Side-chain changes in a minibinder for NADH dehydrogenase subunit E

The surface this binder covers on NADH dehydrogenase subunit E, from Bacillota, is made of a short stretch of strand, neighboring loops and helical segments. The binder is a helical miniprotein of 94 residues.

Target sequence: MKTIKICVGSSCHLKGSYEVIQIFQSLIEKHQLQEVLELRAAFCLGHCTEAVSVMGPNEEVLAVSPDDAEKLFEAVIKPQLGKE

Starting binder sequence: SMLRRPVLTLIRIYRRYEDRGQEDKAFSTALTIVRLLVRQLGSLRAVARELRRSFRRQGYDEEAEFFEEIAAEASSKRHFVRLMEHRVRIAESL

Folding the sequences together gives this model.
């Protein structure tokens, strides 16, 4: 089971963190990843950037906008689950 | 003050939940700290300052920044609690 953490601080909330959460939950369901990936909230991931701070399954911090969330999930996050 | 020991104990409980990956319980513990401080301190500013100080002394700079951001959004102690409750609900929904 791997984990991604999505920042829910005020800055990230304004940038759409709840929307990113909803998109990621939908994609986990679409790809049937419930047994290998879970989402968690985080207080802060150290980025006051242009997009929502997300800690990926390999503990790397990504900047994710709602507009790019599906592309980044499929291109970056999902492949990191395939190694086992 | 009389708040230091209870707050320190609760931050240690918070750390244990964080270390175990139990984010819903970590957020709920943070809300318990906030409620304790809101009951004992007279202003939002005093609550925010004590949260920042207490978490930074334990090395939790990111949490201290989170509380500062929520406090900047809040208009009152009651509003601060409601904003924190919203974040706990998000964490519990995951």
């Amino acid at each position: 089971m791997k984990t991604i953490k999505i920042c829910v601080g005020s800055s990230c909330h304004l940038k759409g963190s709840y929307e990113v959460i909803q998109i990621f939950q939908s994609l986990i369901e679409k790809h049937q990843l419930q047994e290998v990936l879970e989402l968690r909230a985080a207080f802060c991931l150290g980025h006051c950037t242009e997009a929502v701070s997300v800690m990926g399954p390999n503990e790397e911090v990504l900047a994710v906008s709602p507009d790019d969330a599906e592309k980044l999930f499929e291109a970056v996050i999902k492949p990191q689950l395939g190694k086992e | 003050s009389m708040l230091r020991r209870p707050v320190l104990t609760l931050i240690r409980i918070y750390r244990r939940y964080e270390d175990r990956g139990q984010e819903d319980k970590a957020f709920s513990t943070a809300l318990t700290i906030v409620r304790l401080l809101v009951r004992q301190l007279g202003s939002l500013r005093a609550v925010a300052r004590e949260l920042r100080r207490s978490f930074r002394r334990q090395g939790y700079d990111e949490e201290a920044e989170f509380f500062e951001e929520i406090a900047a959004e809040a208009s009152s102690k009651r509003h601060f609690v409601r904003l924190m409750e919203h974040r706990v609900r998000i964490a519990e929904s995951l």

All structures and binding effects here are computed, not measured. Each variant is made from, and compared with, the best design so far, called the baseline.

Can Ile90Lys, in the binder's fifth helix, out-bind the starting design, whose placement on the target is too uncertain to give Ile90 any contacts? No, it is predicted to fall short. The variant cannot be placed reliably either, so no contact explains the loss.

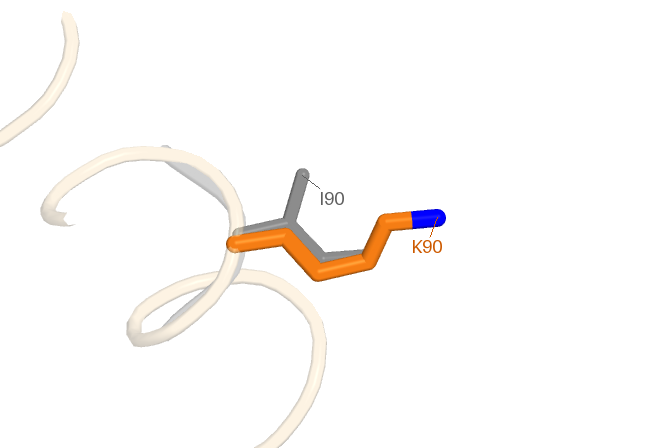
Ile90Lys, with the old binder laid onto the new pose, the old side chain gray and the new one orange; target residues, blue in close-ups, are too distant to be drawn here. Here and below, any dashes link polar atoms that lie close in one sampled model; the description keeps to bonds found in a majority of the models.

His86Glu and Glu92Ile change two fifth-helix residues with no established partners: keep, cut or indifferent? Cut, as modelled binding worsens. The pose remains uncertain, and the two effects cannot be separated.

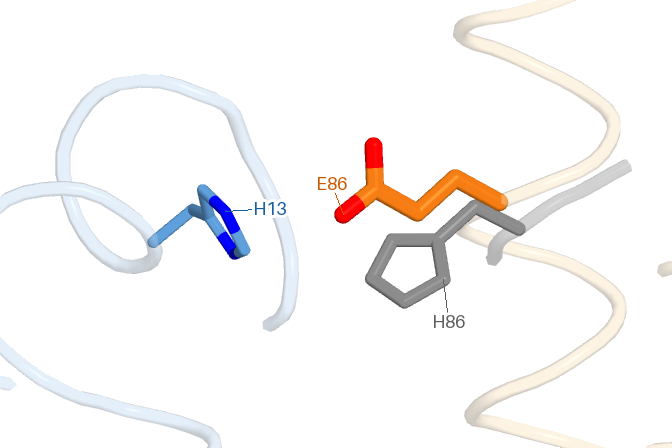
His86Glu, shown with target His13.

Phe27Gln replaces a second-helix ring whose contacts are unresolved. Does this variant hold the target more or less tightly than the baseline? Less tightly, by prediction. Glutamine trades nonpolar surface for a polar amide, but without a dependable pose the cause stays open.

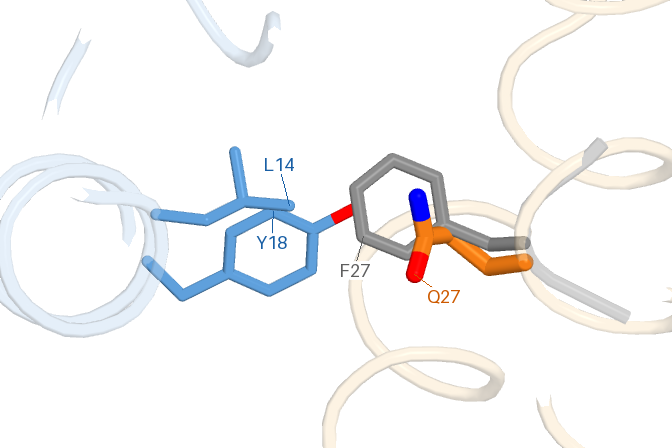
Phe27Gln with target Leu14 and Tyr18, the old binder laid onto the new pose.

What should happen to affinity with Glu23Met in the second helix and Phe66Trp in the fourth, where neither old residue has assignable contacts? A decrease is expected. The complex is still ill defined, and neither change can be blamed alone.

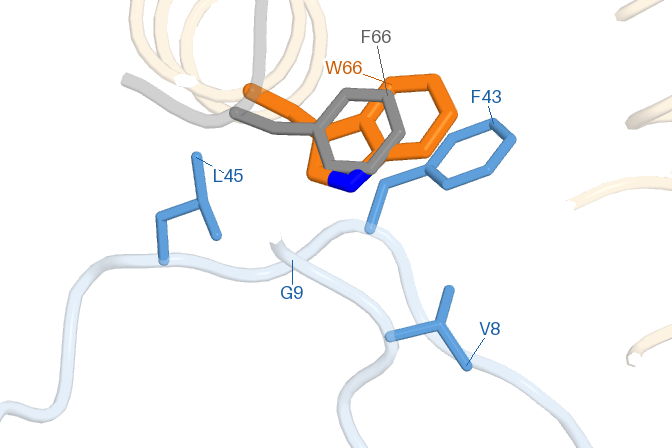
Phe66Trp with target Val8, Gly9, Phe43 and Leu45.

Can Leu94Asn, replacing a terminal leucine whose partners are uncertain, beat the baseline? No, computed binding is weaker. No trustworthy pose emerges to say why.

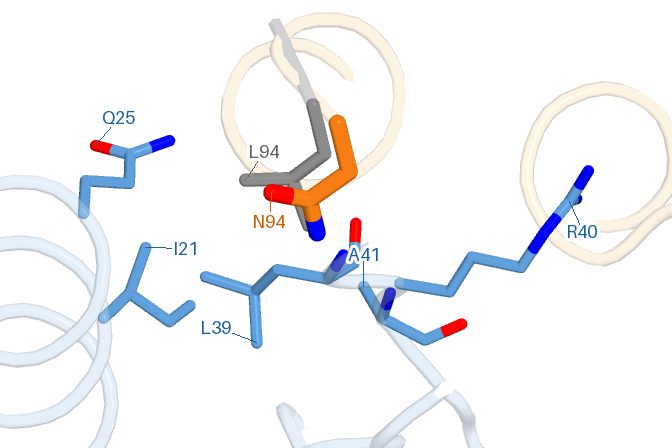
Leu94Asn with target Ile21, Gln25, Leu39, Arg40 and Ala41.

Glu62Asn removes a negative charge from the fourth helix, at a residue with no settled contacts. Is it one to keep? Yes, predicted binding improves, and this variant becomes the baseline. The binder now has a well-defined position, with Asn62 against target Cys44. A shorter, neutral side chain may sit more comfortably beside this target loop than a carboxylate, which is costly to shield from water.

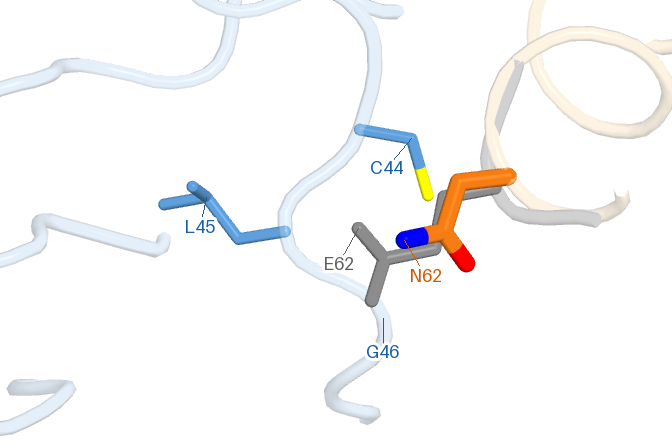
Glu62Asn with target Cys44, Leu45 and Gly46.

In this baseline, binder Phe27 lies against target Val8, Ala41, Ala42 and Phe43. Does Phe27Val bind better or worse? Far worse in the model, and the binder's placement becomes uncertain again. Valine is hydrophobic but probably too short to cover the nonpolar patch that the ring spans.

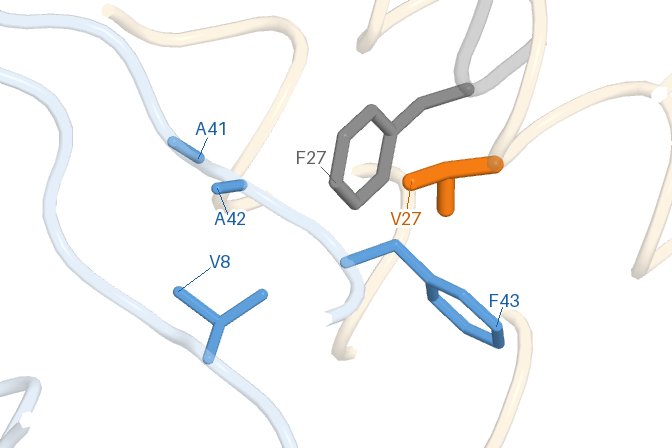
Phe27Val with target Val8, Ala41, Ala42 and Phe43.

What is the expected effect of Ile70Met, at a fourth-helix residue that only grazes target Ser10? An increase in predicted affinity, so the change is carried forward. Met70 also just brushes Ser10, and binder Glu69 loses its hydrogen bonds to that serine. The contacts do not explain the gain.

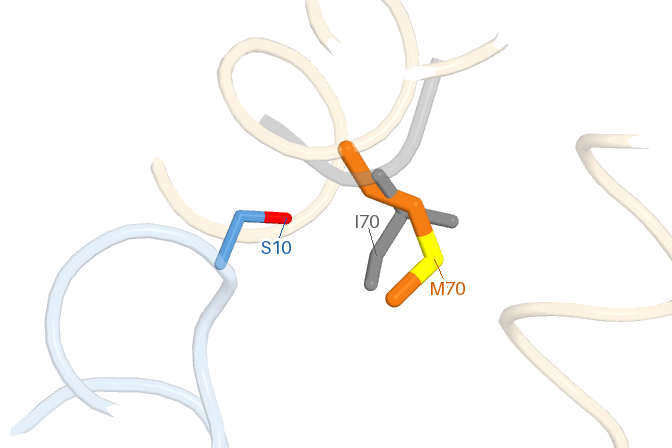
Ile70Met beside target Ser10.

Binder Phe66 rests on target Gly9 and Phe43. Can Phe66Asp outdo the baseline? No, it is predicted to fall far short, with no reliable pose. Aspartate removes the ring and likely puts a charge against a surface unable to compensate for it.

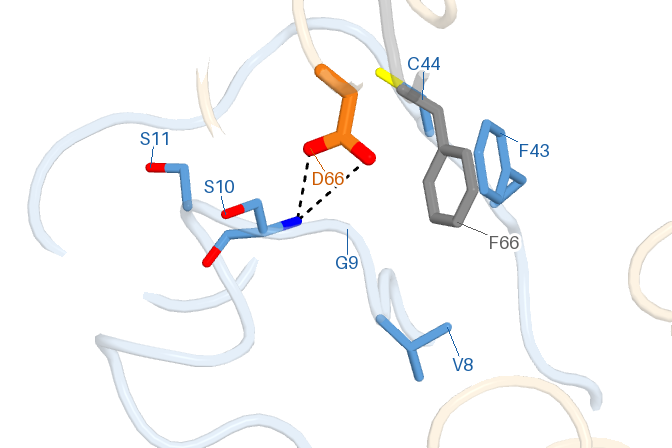
Phe66Asp with target Val8, Gly9, Ser10, Ser11, Phe43 and Cys44.

Phe27Leu replaces the ring covering target Val8 and Ala41 through Phe43, while His86Tyr alters a residue in marginal contact with target His13. Keep or cut? Cut, because computed binding worsens sharply and the pose loses definition. Leucine may be a poor substitute for the flat ring, as valine appears to be, though Tyr86 could contribute.

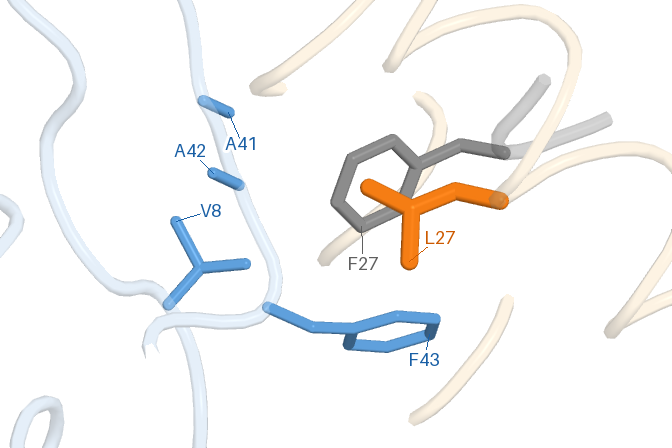
Phe27Leu with target Val8, Ala41, Ala42 and Phe43.

Binder Glu23 sits against target Arg40. Is binding stronger or weaker with Glu23Met alone? Stronger, according to the prediction, and the change joins the baseline. Met23 retains the Arg40 contact and also reaches target Phe43, so its flexible, nonpolar chain plausibly extends the packing around that ring. The earlier loss with this change may therefore reflect its partner, Phe66Trp, or the different baseline.

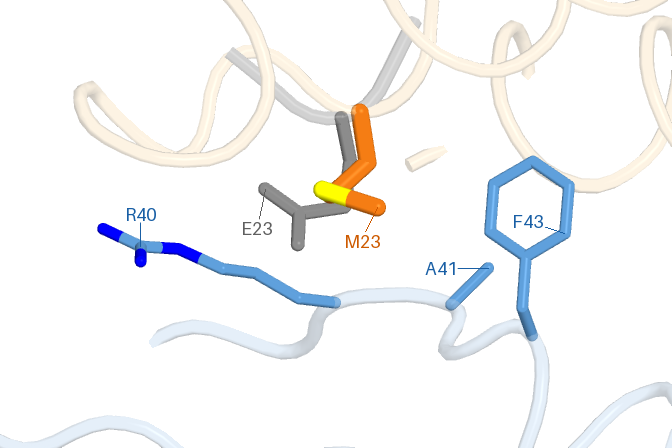
Glu23Met with target Arg40, Ala41 and Phe43.

Binder Ala30 touches target Phe43, and binder Ile90 meets target Tyr18. How should affinity respond to Ala30Tyr with Ile90Phe? A large decrease is expected, and the binder can no longer be placed with confidence. Bulky rings may crowd spots that are already filled, but either change could be responsible.

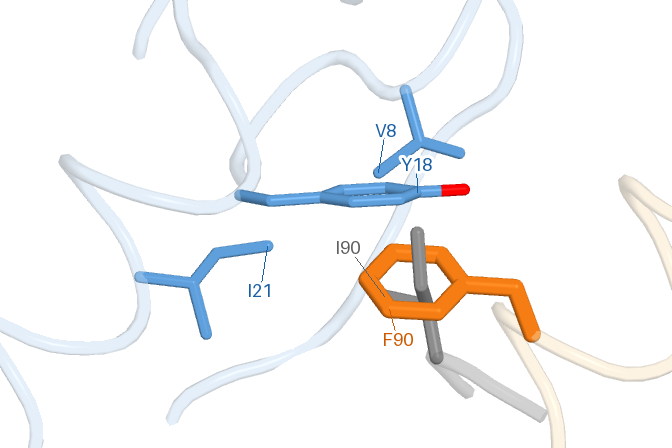
Ile90Phe with target Val8, Tyr18 and Ile21.

Tyr14, in the binder's first helix, leans on target Phe43, while Glu65, in the fourth, skims target Cys44. Can Tyr14Phe with Glu65His out-bind the baseline? Yes, in the model it can, and both changes stay. Each new residue makes the same contact as its predecessor, and binder Glu69 gains a hydrogen bond to target Ser11. Shedding a hydroxyl near Phe43 or a charge near Cys44 might help, but neither is tested alone.

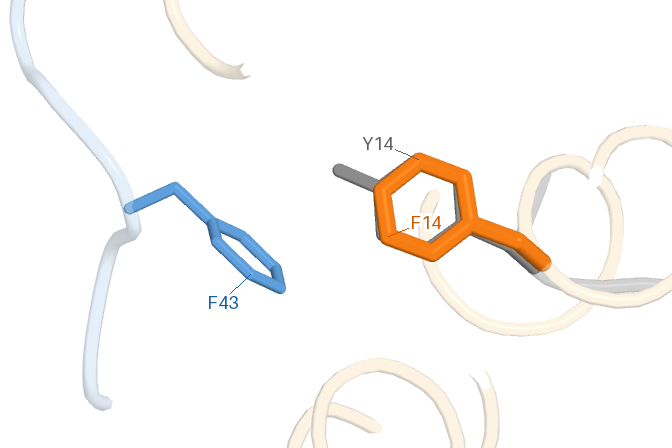
Tyr14Phe beside target Phe43.

Arg87, in the binder's fifth helix, hydrogen-bonds to the backbone of target Val8 and lies along Val8 and His13. What is the call on Arg87Gly? Cut, since predicted binding is much weaker. Glycine scarcely reaches target Leu14. Elsewhere some contacts form and others break, including those of binder Phe66 with Val8 and binder Glu69 with Ser11. Losing the arginine's bond and packing is the likely cause, and glycine may also loosen the helix.

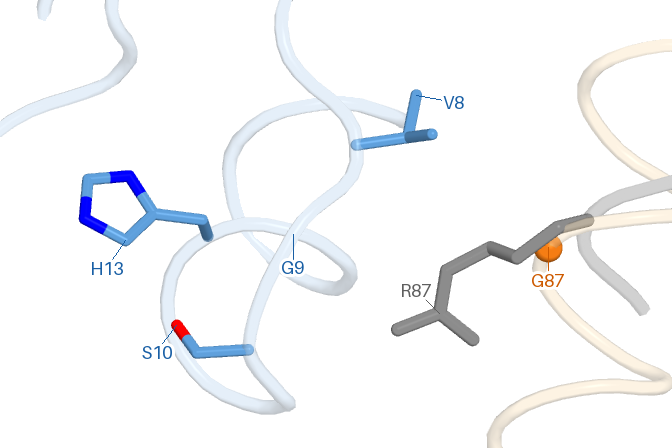
Arg87Gly with target Val8, Gly9, Ser10 and His13.

Phe66Tyr adds a hydroxyl to a binder ring that now contacts target Val8, Gly9 and Phe43. Better or worse? Worse, as modelled binding drops. Tyr66 keeps Gly9 and Phe43 but loses Val8, and new packing of binder Ala26 and Met70 against target Phe43 and Ser10, respectively, does not make up the difference. This spot seems to prefer a wholly nonpolar ring.

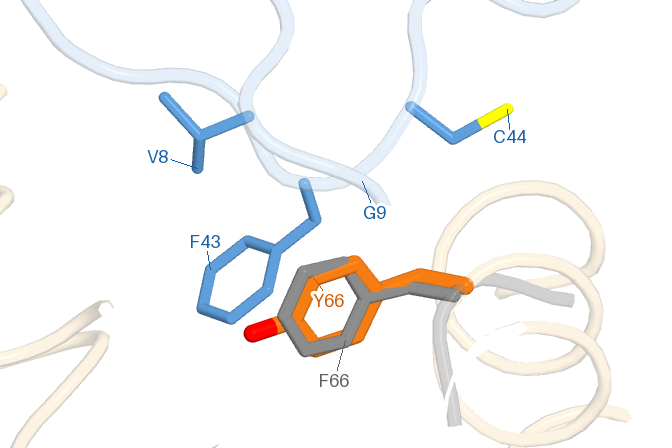
Phe66Tyr with target Val8, Gly9, Phe43 and Cys44.

The binder's terminal Leu94 nestles among target Gln25, Leu39, Arg40 and Ala41. What does Leu94Tyr do to expected affinity? It lowers it greatly. Tyr94 still meets the three strand residues but loses Gln25, suggesting that a long, rigid ring fits between the target's helix and strand less well than leucine.

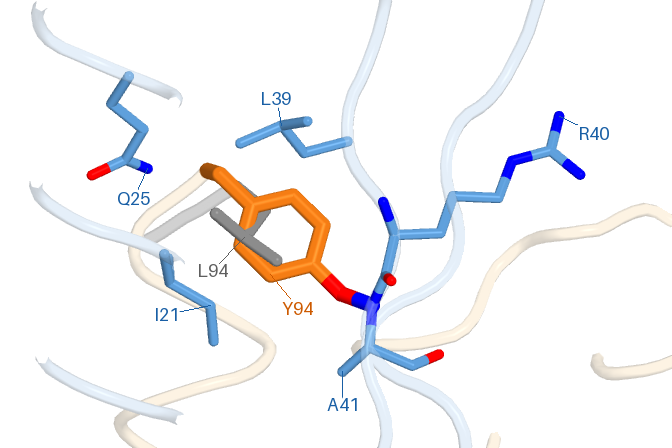
Leu94Tyr with target Ile21, Gln25, Leu39, Arg40 and Ala41.

Binder Phe27 covers target Val8 and Ala41 through Phe43, and binder Glu69 hydrogen-bonds to target Ser11. Can Phe27Val with Glu69Asp surpass the baseline? No, its computed binding falls far short. Val27 reaches only Phe43, while Asp69 loses the hydrogen bond and merely grazes target Ser10. Both side chains appear too short, although the large loss with Phe27Val alone means that Asp69 need not be at fault.

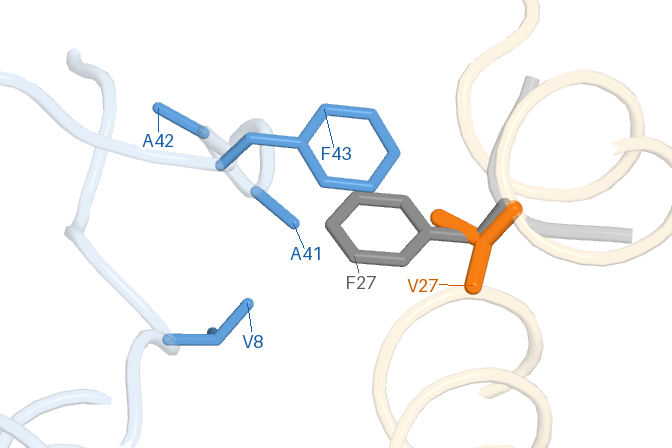
Phe27Val, drawn with target Val8, Ala41, Ala42 and Phe43.

The best design of the series is the baseline carrying Tyr14Phe, Glu23Met, Glu62Asn, Glu65His and Ile70Met. It is predicted to bind far better than the start, with a confidently modelled interface.

Final binder sequence: SMLRRPVLTLIRIFRRYEDRGQMDKAFSTALTIVRLLVRQLGSLRAVARELRRSFRRQGYDNEAHFFEEMAAEASSKRHFVRLMEHRVRIAESL

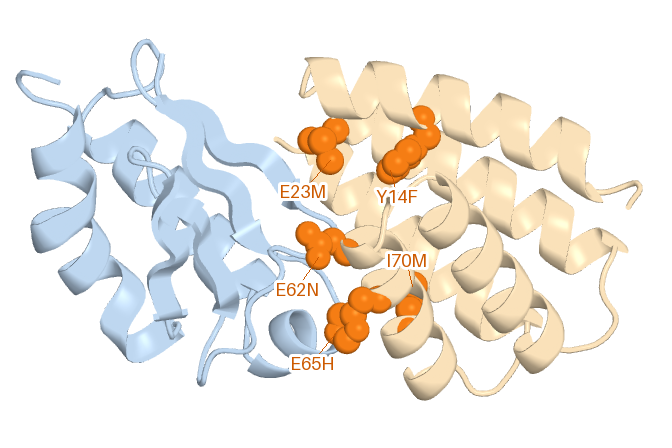
The whole final complex, with the target pale blue, the binder pale orange and side chains that differ from the start as orange spheres.

The predictions favor a binder that surrounds target Phe43 and nearby Val8 with well-fitted nonpolar side chains. Phenylalanines at binder positions 27 and 66 are central, with Phe14, Met23, Ala30 and Glu63 also meeting Phe43. Neutral asparagine is preferred to glutamate at binder position 62, beside target Cys44, and methionine is preferred to isoleucine at 70 for reasons the contacts leave unclear.

Around this center, the favored design uses Arg87 to bond to the target's Val8 backbone, Ile90 to meet target Tyr18, and Leu94 to sit between target Gln25 and the strand. Binder Glu69, Glu73 and the Ser93 backbone hydrogen-bond to target Ser11, Ser10 and Gln25, respectively, though no variant isolates their worth.

On the binder, the predictions argue against smaller or polar residues at 27, a charge or hydroxyl at 66, glycine at 87, lysine at 90, and asparagine or tyrosine at 94. Extra bulk at 30, 66 or 90 also looks unfavorable, but that evidence comes only from paired changes.